# Nanobody variants against the UPF0102 protein OP8BY_2147

The target is the bacterial UPF0102 protein OP8BY_2147: MEKDKVGSLPFGRWGEDIAAEYLEKKGFRILDRHFQFHHTEIDLVAHDGQYLVFIEVKTRSSGDFGCPEEAITERKKAHLRRAAEGYLYLNQLNNIDCRFDVISILFSDGQPPAIEHLVNAFE

Starting nanobody binder, numbered sequentially along the chain: EVQLVESGGGLVQPGRSLTLSCAASGFTDGVVIYGWYRQAPGKQRELVAAILRDSTNYADSVKGRFTISRDNAKNSIYLQMNSLRPEDTALYYCARTELLSVNFTKDYWGQGTQVTVSS

The predicted pose of the binder on its target:
Amino acid sequence: MEKDKVGSLPFGRWGEDIAAEYLEKKGFRILDRHFQFHHTEIDLVAHDGQYLVFIEVKTRSSGDFGCPEEAITERKKAHLRRAAEGYLYLNQLNNIDCRFDVISILFSDGQPPAIEHLVNAFE
Amino acid sequence: EVQLVESGGGLVQPGRSLTLSCAASGFTDGVVIYGWYRQAPGKQRELVAAILRDSTNYADSVKGRFTISRDNAKNSIYLQMNSLRPEDTALYYCARTELLSVNFTKDYWGQGTQVTVSS
């Protein structure tokens, strides 16, 4: 059963489609979606020049202006790092520059979505 | 430069169907989301349906009844509204969102077309 079928993400697939299109327009090359490794998952894996970028896509809905972006927990960061290490191992990648990015998409009532891209959001 | 012109609104009986059209003119070659929004008297404007390439998103209240589609050859966006209810009565707006850069979007709106569902 895909984790995407858990009913906590009505905007999840829509948000990932927006993020992927945004990244491609910015010149990223999408390599994988929903990469899974030992019960962890990376939403998007892409090349940005020589960087291999692991991307977490966050969606939120709000009626409030200026709601701060929710920080990624240390537990989530550890899961993302584990998945990234798995990706590098399975693809036999060595000596490659990596980073973690966050794309946050705000779905507001009555307004088109707003996107924020946090480059190199954590190590 | 970008213009959005809605059409197809009107007065219809409950249970009937209506198709809204949005003619888009002008161009940009970017990440573009088209959406239909509606605003009933005394209520906040709400998303009805949106489309990005082949991916679509719908408000829960219209899922299974409304369908958004795009005809690139005609630069037109459609909203097929089936099984209309009085609650669907609203001014319907077409919108185009261009995702230009980090933390920057540009939105274009049409003038709106009225849909009234009444006996």
């Amino acid at each position: 059963m895909e984790k995407d079928k858990v009913g906590s993400l009505p905007f999840g697939r829509w948000g990932e489609d927006i993020a992927a299109e945004y990244l491609e327009k910015k010149g990223f090359r999408i390599l994988d979606r929903h990469f899974q490794f030992h019960h962890t998952e990376i939403d998007l894996v892409a090349h940005d020049g020589q960087y291999l970028v692991f991307i977490e896509v966050k969606t939120r809905s709000s009626g409030d202006f200026g709601c701060p972006e929710e920080a990624i927990t240390e537990r989530k960061k550890a899961h993302l790092r584990r998945a990234a290490e798995g990706y590098l191992y399975l693809n036999q990648l060595n000596n490659i520059d990596c980073r973690f990015d966050v794309i946050s998409i705000l779905f507001s009532d009555g307004q088109p979505p707003a996107i924020e891209h946090l480059v190199n959001a954590f190590e | 430069e970008v213009q959005l012109v809605e059409s197809g609104g009107g007065l219809v009986q409950p249970g009937r169907s209506l198709t809204l059209s949005c003619a888009a003119s002008g161009f940009t070659d970017g990440v573009v989301i088209y959406g239909w929004y509606r605003q009933a008297p005394g209520k906040q404007r709400e998303l009805v349906a949106a489309i990005l390439r082949d991916s679509t998103n719908y408000a829960d209240s219209v899922k299974g009844r409304f369908t958004i589609s795009r005809d690139n050859a005609k630069n037109s966006i459609y909203l097929q509204m089936n099984s209309l209810r009085p609650e669907d009565t609203a001014l319907y707006y077409c919108a185009r969102t261009e995702l230009l850069s980090v933390n920057f979007t540009k939105d274009y709106w049409g003038q709106g077309t009225q849909v009234t569902v009444s006996s």

All structures are computed models of the complex, and the binding outcomes are predictions rather than measurements.

## 1. Ile33→Leu/Asn103→Tyr

With Ile33→Leu/Asn103→Tyr, the nanobody is predicted to bind far worse. In the starting sequence, Ile33 in CDR1 rests against target Trp14 and Ile18, and Asn103 in CDR3 against target Glu116. The variant cannot be placed reliably, so its contacts offer no explanation.

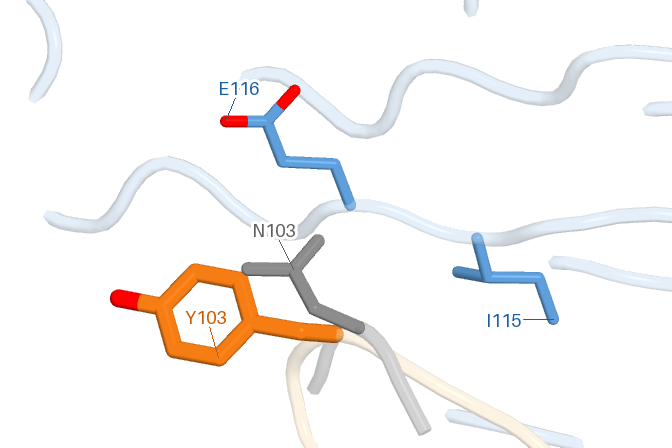
Asn103→Tyr near target Ile115 and Glu116, with the old side chain gray, the new one orange and target residues blue. These views use one predicted model apiece and draw its polar contacts as dashes; the description keeps to bonds found in a majority of the models.

## 2. Leu99→Arg/Thr105→Val

Once Leu99→Arg/Thr105→Val is in CDR3, affinity is expected to be much lower. Leu99 lies against target Ile115, while Thr105 grazes target Pro113 and Ala114. Charge may be unwelcome at the hydrophobic Ile115 contact, although the variant's binding mode is uncertain.

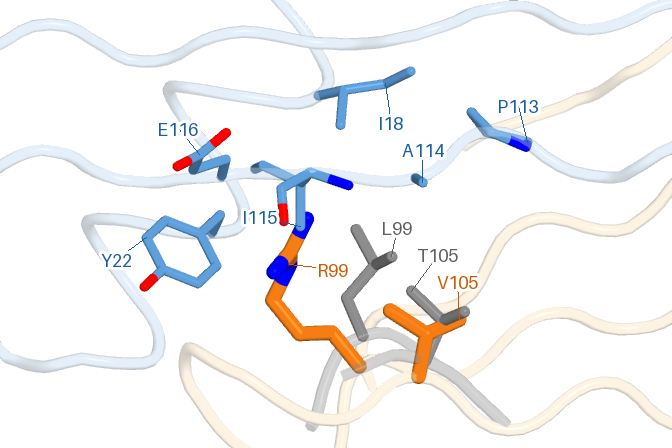
Leu99→Arg/Thr105→Val overlaid on the parent pose, near target Pro113, Ala114 and Ile115.

## 3. Ser55→Gly/Leu99→Lys

Against the parent sequence, Ser55→Gly/Leu99→Lys likely loses heavily on predicted binding. Ser55 in CDR2 contacts target Trp14 and hydrogen-bonds to target Asp17. Glycine removes the hydroxyl and lysine puts charge at position 99; either could be responsible, and no dependable model emerges.

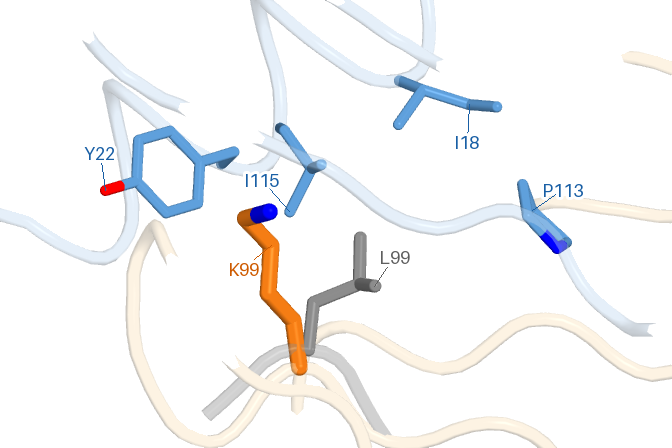
Leu99→Lys overlaid on the parent pose, near target Ile18, Tyr22 and Ile115.

## 4. Ile51→His/Ser55→Phe

The prediction for Ile51→His/Ser55→Phe is strongly affinity-reducing. In CDR2, Ile51 only brushes target Trp14, whereas Ser55 makes a hydrogen bond that a phenyl ring cannot replace. That loss may contribute, but the variant's placement is unresolved.

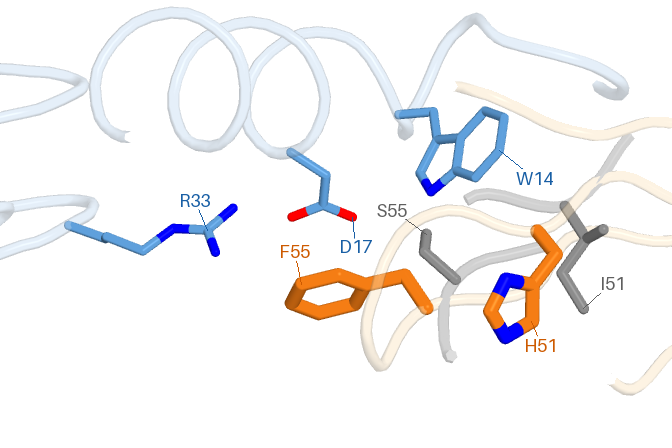
Ile51→His/Ser55→Phe near target Trp14, Asp17 and Arg33.

## 5. Val102→Arg/Asn103→Asp

The Val102→Arg/Asn103→Asp variant is predicted to bind better and becomes the parent sequence. Val102 and Asn103 contact target His117 and Glu116, respectively. Arg102 instead skims target Tyr22, and Asp103 has no stable partner in this model, so the contacts leave the gain unexplained.

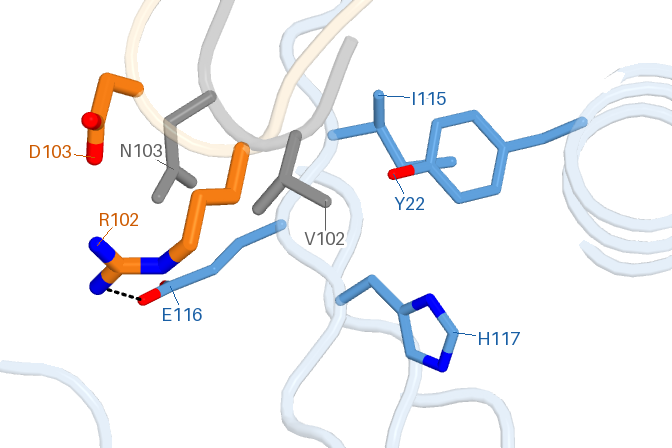
Val102→Arg/Asn103→Asp near target Tyr22, Glu116 and His117.

## 6. Thr97→Leu

As for Thr97→Leu, modelled binding ends up far worse. Thr97, at the base of CDR3, sits against target Pro112. The larger leucine may not fit there, though there is no reliable complex to confirm this.

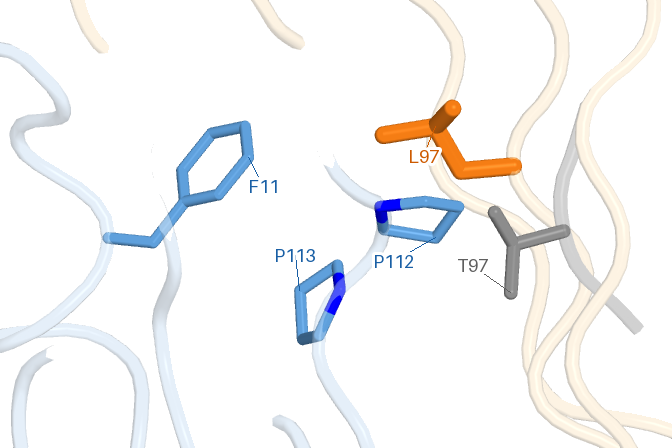
Thr97→Leu near target Phe11, Pro112 and Pro113.

## 7. Thr28→Ser/Asp107→Ser

Once Thr28→Ser/Asp107→Ser is introduced, predicted affinity is higher, and both substitutions are carried forward. CDR1 position 28 makes no persistent contact before or after, and CDR3 position 107 loosens its contact with target Pro112. Removing a charge beside that nonpolar ring may help, but this substitution is not tested alone.

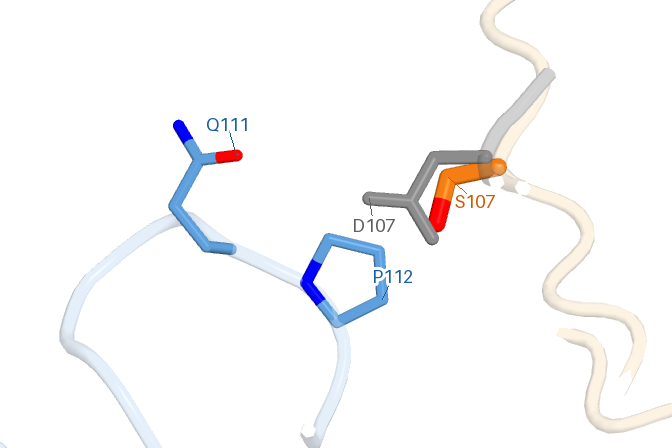
Asp107→Ser near target Gln111 and Pro112.

## 8. Ser55→Phe

Against the parent sequence, Ser55→Phe is predicted to lose by a wide margin. Phenylalanine still touches target Asp17 but gives up both the hydrogen bond and the contact with target Trp14. Binder Leu99 gains a contact with target Ile115, apparently too little to compensate. This single substitution suggests that position 55 needs a small polar side chain.

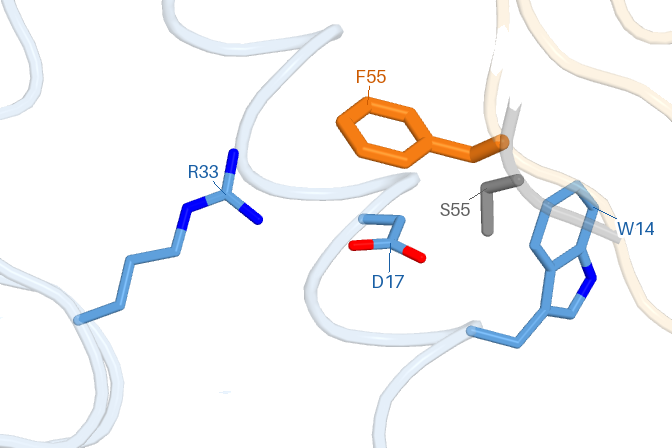
Ser55→Phe near target Trp14, Asp17 and Arg33.

## 9. Ser101→Leu

Ser101→Leu is computed to be affinity-enhancing and is retained. This CDR3 serine scarcely reaches target Lys26, whereas leucine packs against it, plausibly along the lysine's aliphatic stem. Binder Leu99 also gains contact with target Ile115, and the backbone of binder Leu100 hydrogen-bonds to target Tyr22, suggesting a better-seated loop.

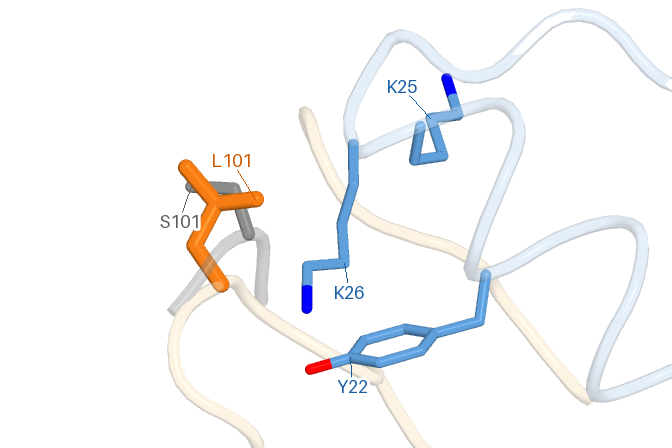
Ser101→Leu near target Tyr22, Lys25 and Lys26.

## 10. Leu100→Lys/Leu101→Arg

The Leu100→Lys/Leu101→Arg variant is dropped, with weaker predicted binding. Both new residues only graze target Tyr22 and Ile115. Packing against target Lys26 disappears, as do the backbone hydrogen bonds that binder Leu100 and, by now, Asp103 make to Tyr22. The added positive charges may be repelled by the target's nearby lysines.

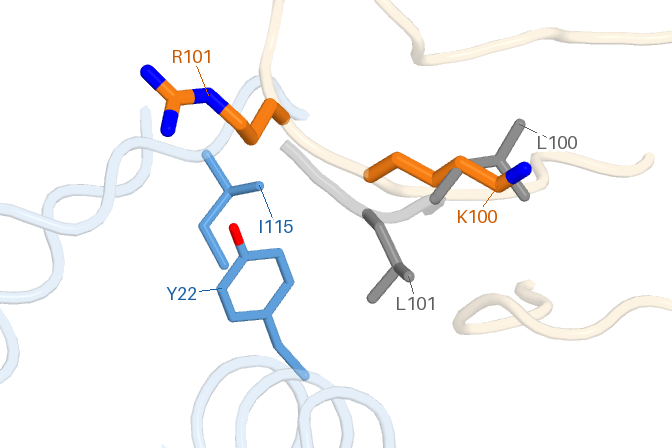
Leu100→Lys/Leu101→Arg near target Tyr22 and Ile115, with the parent overlaid on the new pose.

## 11. Asn57→Trp/Leu100→Val

With Asn57→Trp/Leu100→Val, predicted binding ends up much worse. Trp57 in CDR2 keeps the contact with target Trp14 and adds target Phe11, but binder Leu52 and Ser55 lose Trp14, perhaps crowded out by the indole. Binder positions 100 and 103 also lose their backbone hydrogen bonds to target Tyr22.

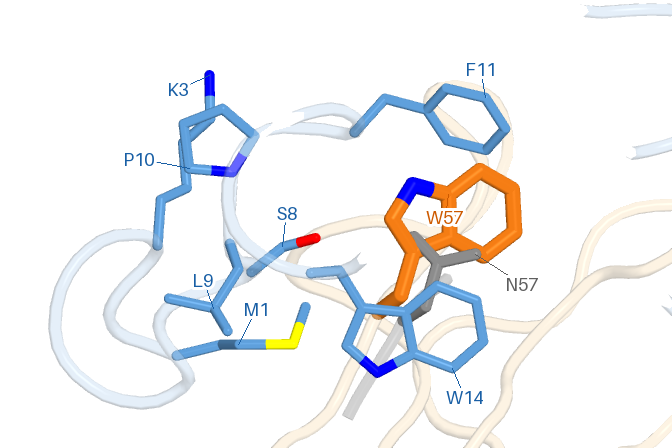
Asn57→Trp near target Leu9, Pro10, Phe11 and Trp14.

## 12. Ser55→Leu

Once Ser55→Leu is in place, affinity is expected to be far lower. Like phenylalanine, leucine touches target Asp17 without hydrogen-bonding and loses target Trp14. Aliphatic and aromatic replacements thus fare alike, supporting a role for serine's hydroxyl, its small size, or both.

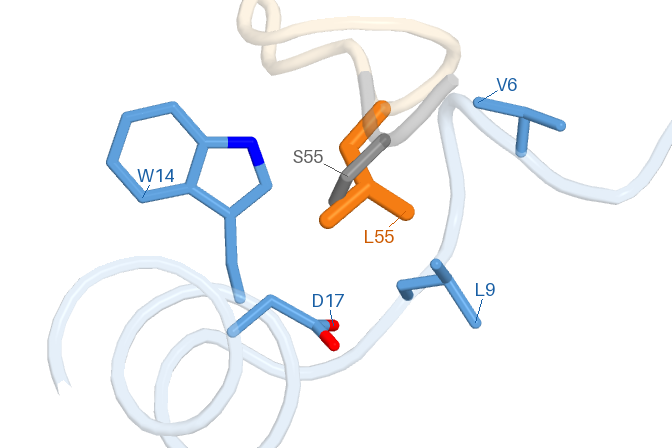
Ser55→Leu near target Leu9, Trp14 and Asp17.

## 13. Asp29→Thr/Ile33→Phe

Against the parent sequence, Asp29→Thr/Ile33→Phe loses heavily on computed binding. Position 29 stays at the edge of target Lys25. Phe33 keeps target Trp14 but trades Ile18 for Pro112 and Pro113. The binder shifts, its Val32 replacing Val31 against target Glu21 and Lys25, possibly because the ring is too large for the isoleucine's site.

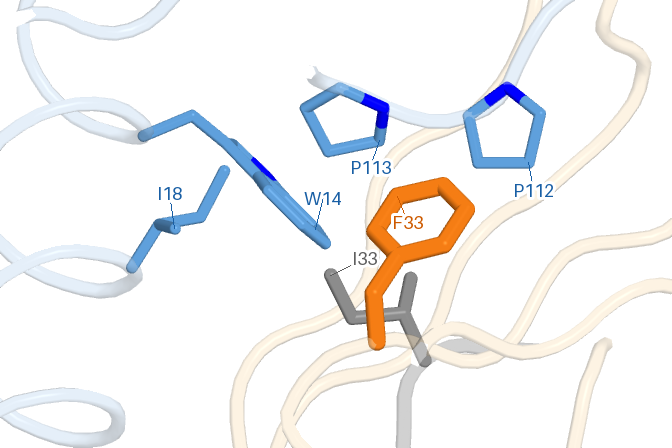
Ile33→Phe near target Trp14, Ile18, Pro112 and Pro113.

## 14. Ala50→Tyr/Asn57→Leu

The prediction for Ala50→Tyr/Asn57→Leu is affinity-reducing. Both CDR2 positions keep target Trp14. Tyr50 adds target Phe107 and Pro113 and a hydrogen bond to the target's Gln111 backbone, while Leu57 adds target Leu9 and Pro10. Binder Asp103 loses target Ile115, but the contacts do not clearly explain the decline.

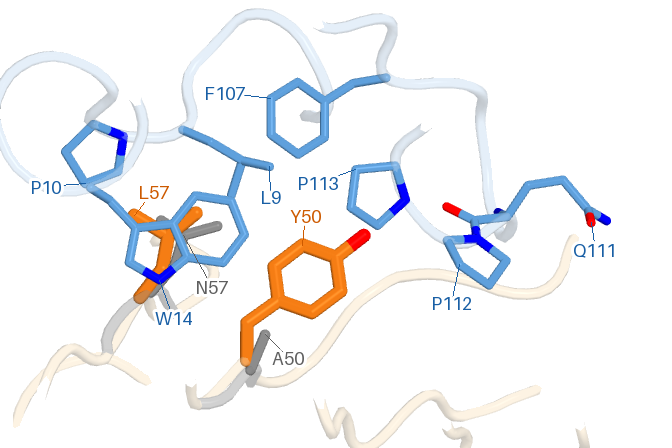
Ala50→Tyr/Asn57→Leu near target Leu9, Trp14, Phe107 and Gln111.

## 15. Asp103→Ile/Ser107→Thr

The Asp103→Ile/Ser107→Thr variant is discarded, with far weaker predicted binding. In the parent sequence, Asp103 hydrogen-bonds to target Tyr22 and the His117 backbone and lies along target residues 115–117. Isoleucine keeps only a glancing contact with Ile115, and binder Leu100 loses its bond to Tyr22. These losses probably outweigh the closer packing of Thr107 against target Pro112.

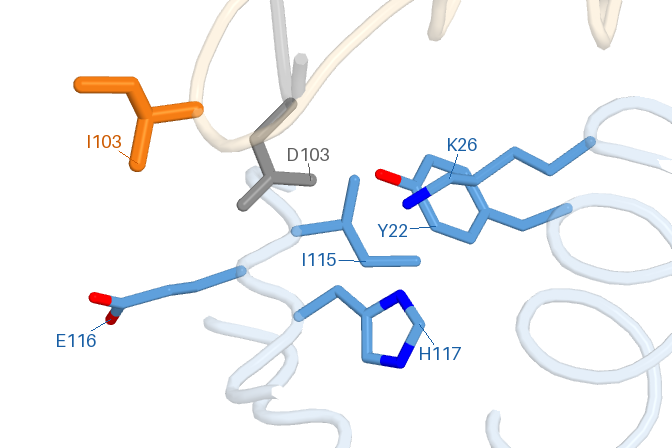
Asp103→Ile near target Tyr22, Ile115, Glu116 and His117.

## 16. Arg102→Met/Phe104→Thr

As for Arg102→Met/Phe104→Thr, the nanobody is predicted to bind better, and both CDR3 substitutions are kept. Position 102 still only brushes target Tyr22, and position 104 still lacks a lasting contact. Binder Arg53 gains a salt bridge to target Glu24, while binder Asp103 loses target Ile115. The benefit may therefore be indirect.

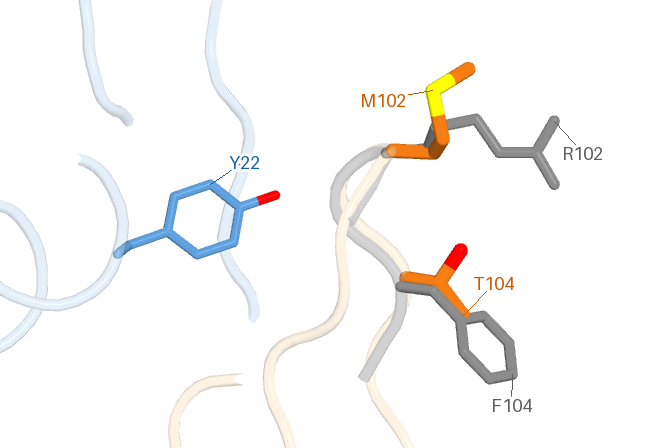
Arg102→Met/Phe104→Thr near target Tyr22.

## 17. Asp103→Ser/Ser107→Thr

Once Asp103→Ser/Ser107→Thr is introduced, predicted affinity is lower. Ser103 keeps its backbone hydrogen bond to target Tyr22 and bonds to the target's Ile115 backbone, but loses aspartate's other contacts. Thr107 presses against target Pro112 as binder Trp109 leaves it. Since variant 15 shares Thr107, the milder loss suggests that serine replaces aspartate better than isoleucine does, although the parent sequences differ.

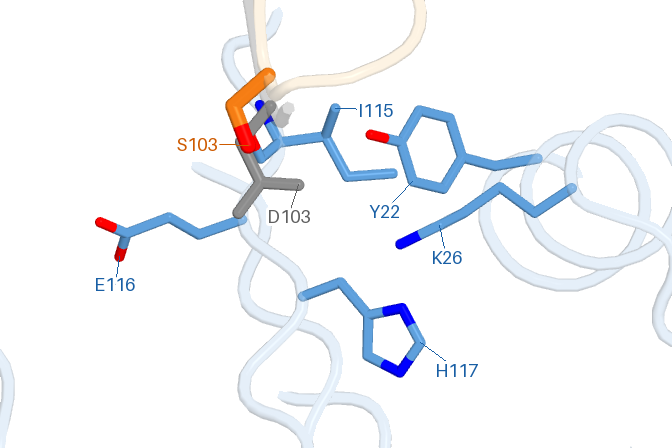
Asp103→Ser near target Tyr22, Ile115, Glu116 and His117.

## 18. Val31→Arg/Thr97→Met

Against the parent sequence, Val31→Arg/Thr97→Met is expected to bind much more weakly. Arg31 in CDR1 gains a salt bridge to target Glu21 and a backbone hydrogen bond to target Lys25, but loses valine's contact with target Tyr22. Met97 stays against target Pro112. Binder Leu99 moves from target Ile115 to Ile18 and Glu21, and binder Leu100 loses its bond to Tyr22, so a displaced CDR3 may outweigh the new bonds.

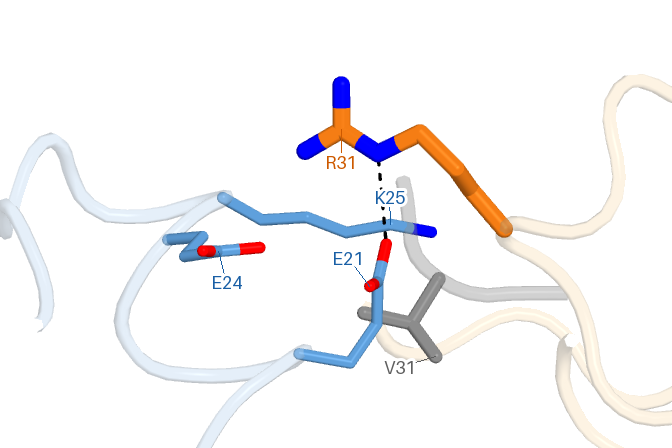
Val31→Arg near target Glu21, Glu24 and Lys25, with the parent overlaid on the new pose.

## Final design and target preferences

Variant 16 is the best overall, with far better predicted binding than the start. It carries Thr28→Ser/Ser101→Leu/Val102→Met/Asn103→Asp/Phe104→Thr/Asp107→Ser.

Final sequence: EVQLVESGGGLVQPGRSLTLSCAASGFSDGVVIYGWYRQAPGKQRELVAAILRDSTNYADSVKGRFTISRDNAKNSIYLQMNSLRPEDTALYYCARTELLLMDTTKSYWGQGTQVTVSS

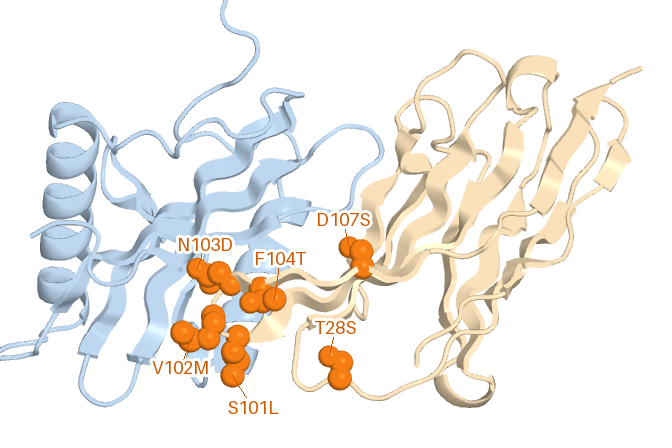
The final complex, with the target pale blue, the binder pale orange and side chains that differ from the start as orange spheres.

Along the target's helical face, the predictions favor modestly sized nonpolar binder residues (Val31, Ile33, Ala50 and Leu52), with Asn57 beside target Trp14. They also favor small, polar Ser55 at target Asp17 and retain Arg53 opposite target Glu21 and Glu24. Binder Tyr37, Arg45, Thr97 and Trp109 hold the target's Gly110–Pro112 loop.

In CDR3, the predictions favor leucines at 99–101, facing target Ile115, Tyr22 and Lys26, and a hydrogen-bonding Asp103 that bridges target Tyr22 and His117. They disfavor large hydrophobic residues at binder position 55 and leucine at 97. Paired substitutions also argue, less directly, against added bulk at 31, 33, 50 and 57, positive charge at 99–101, and a nonpolar residue at 103.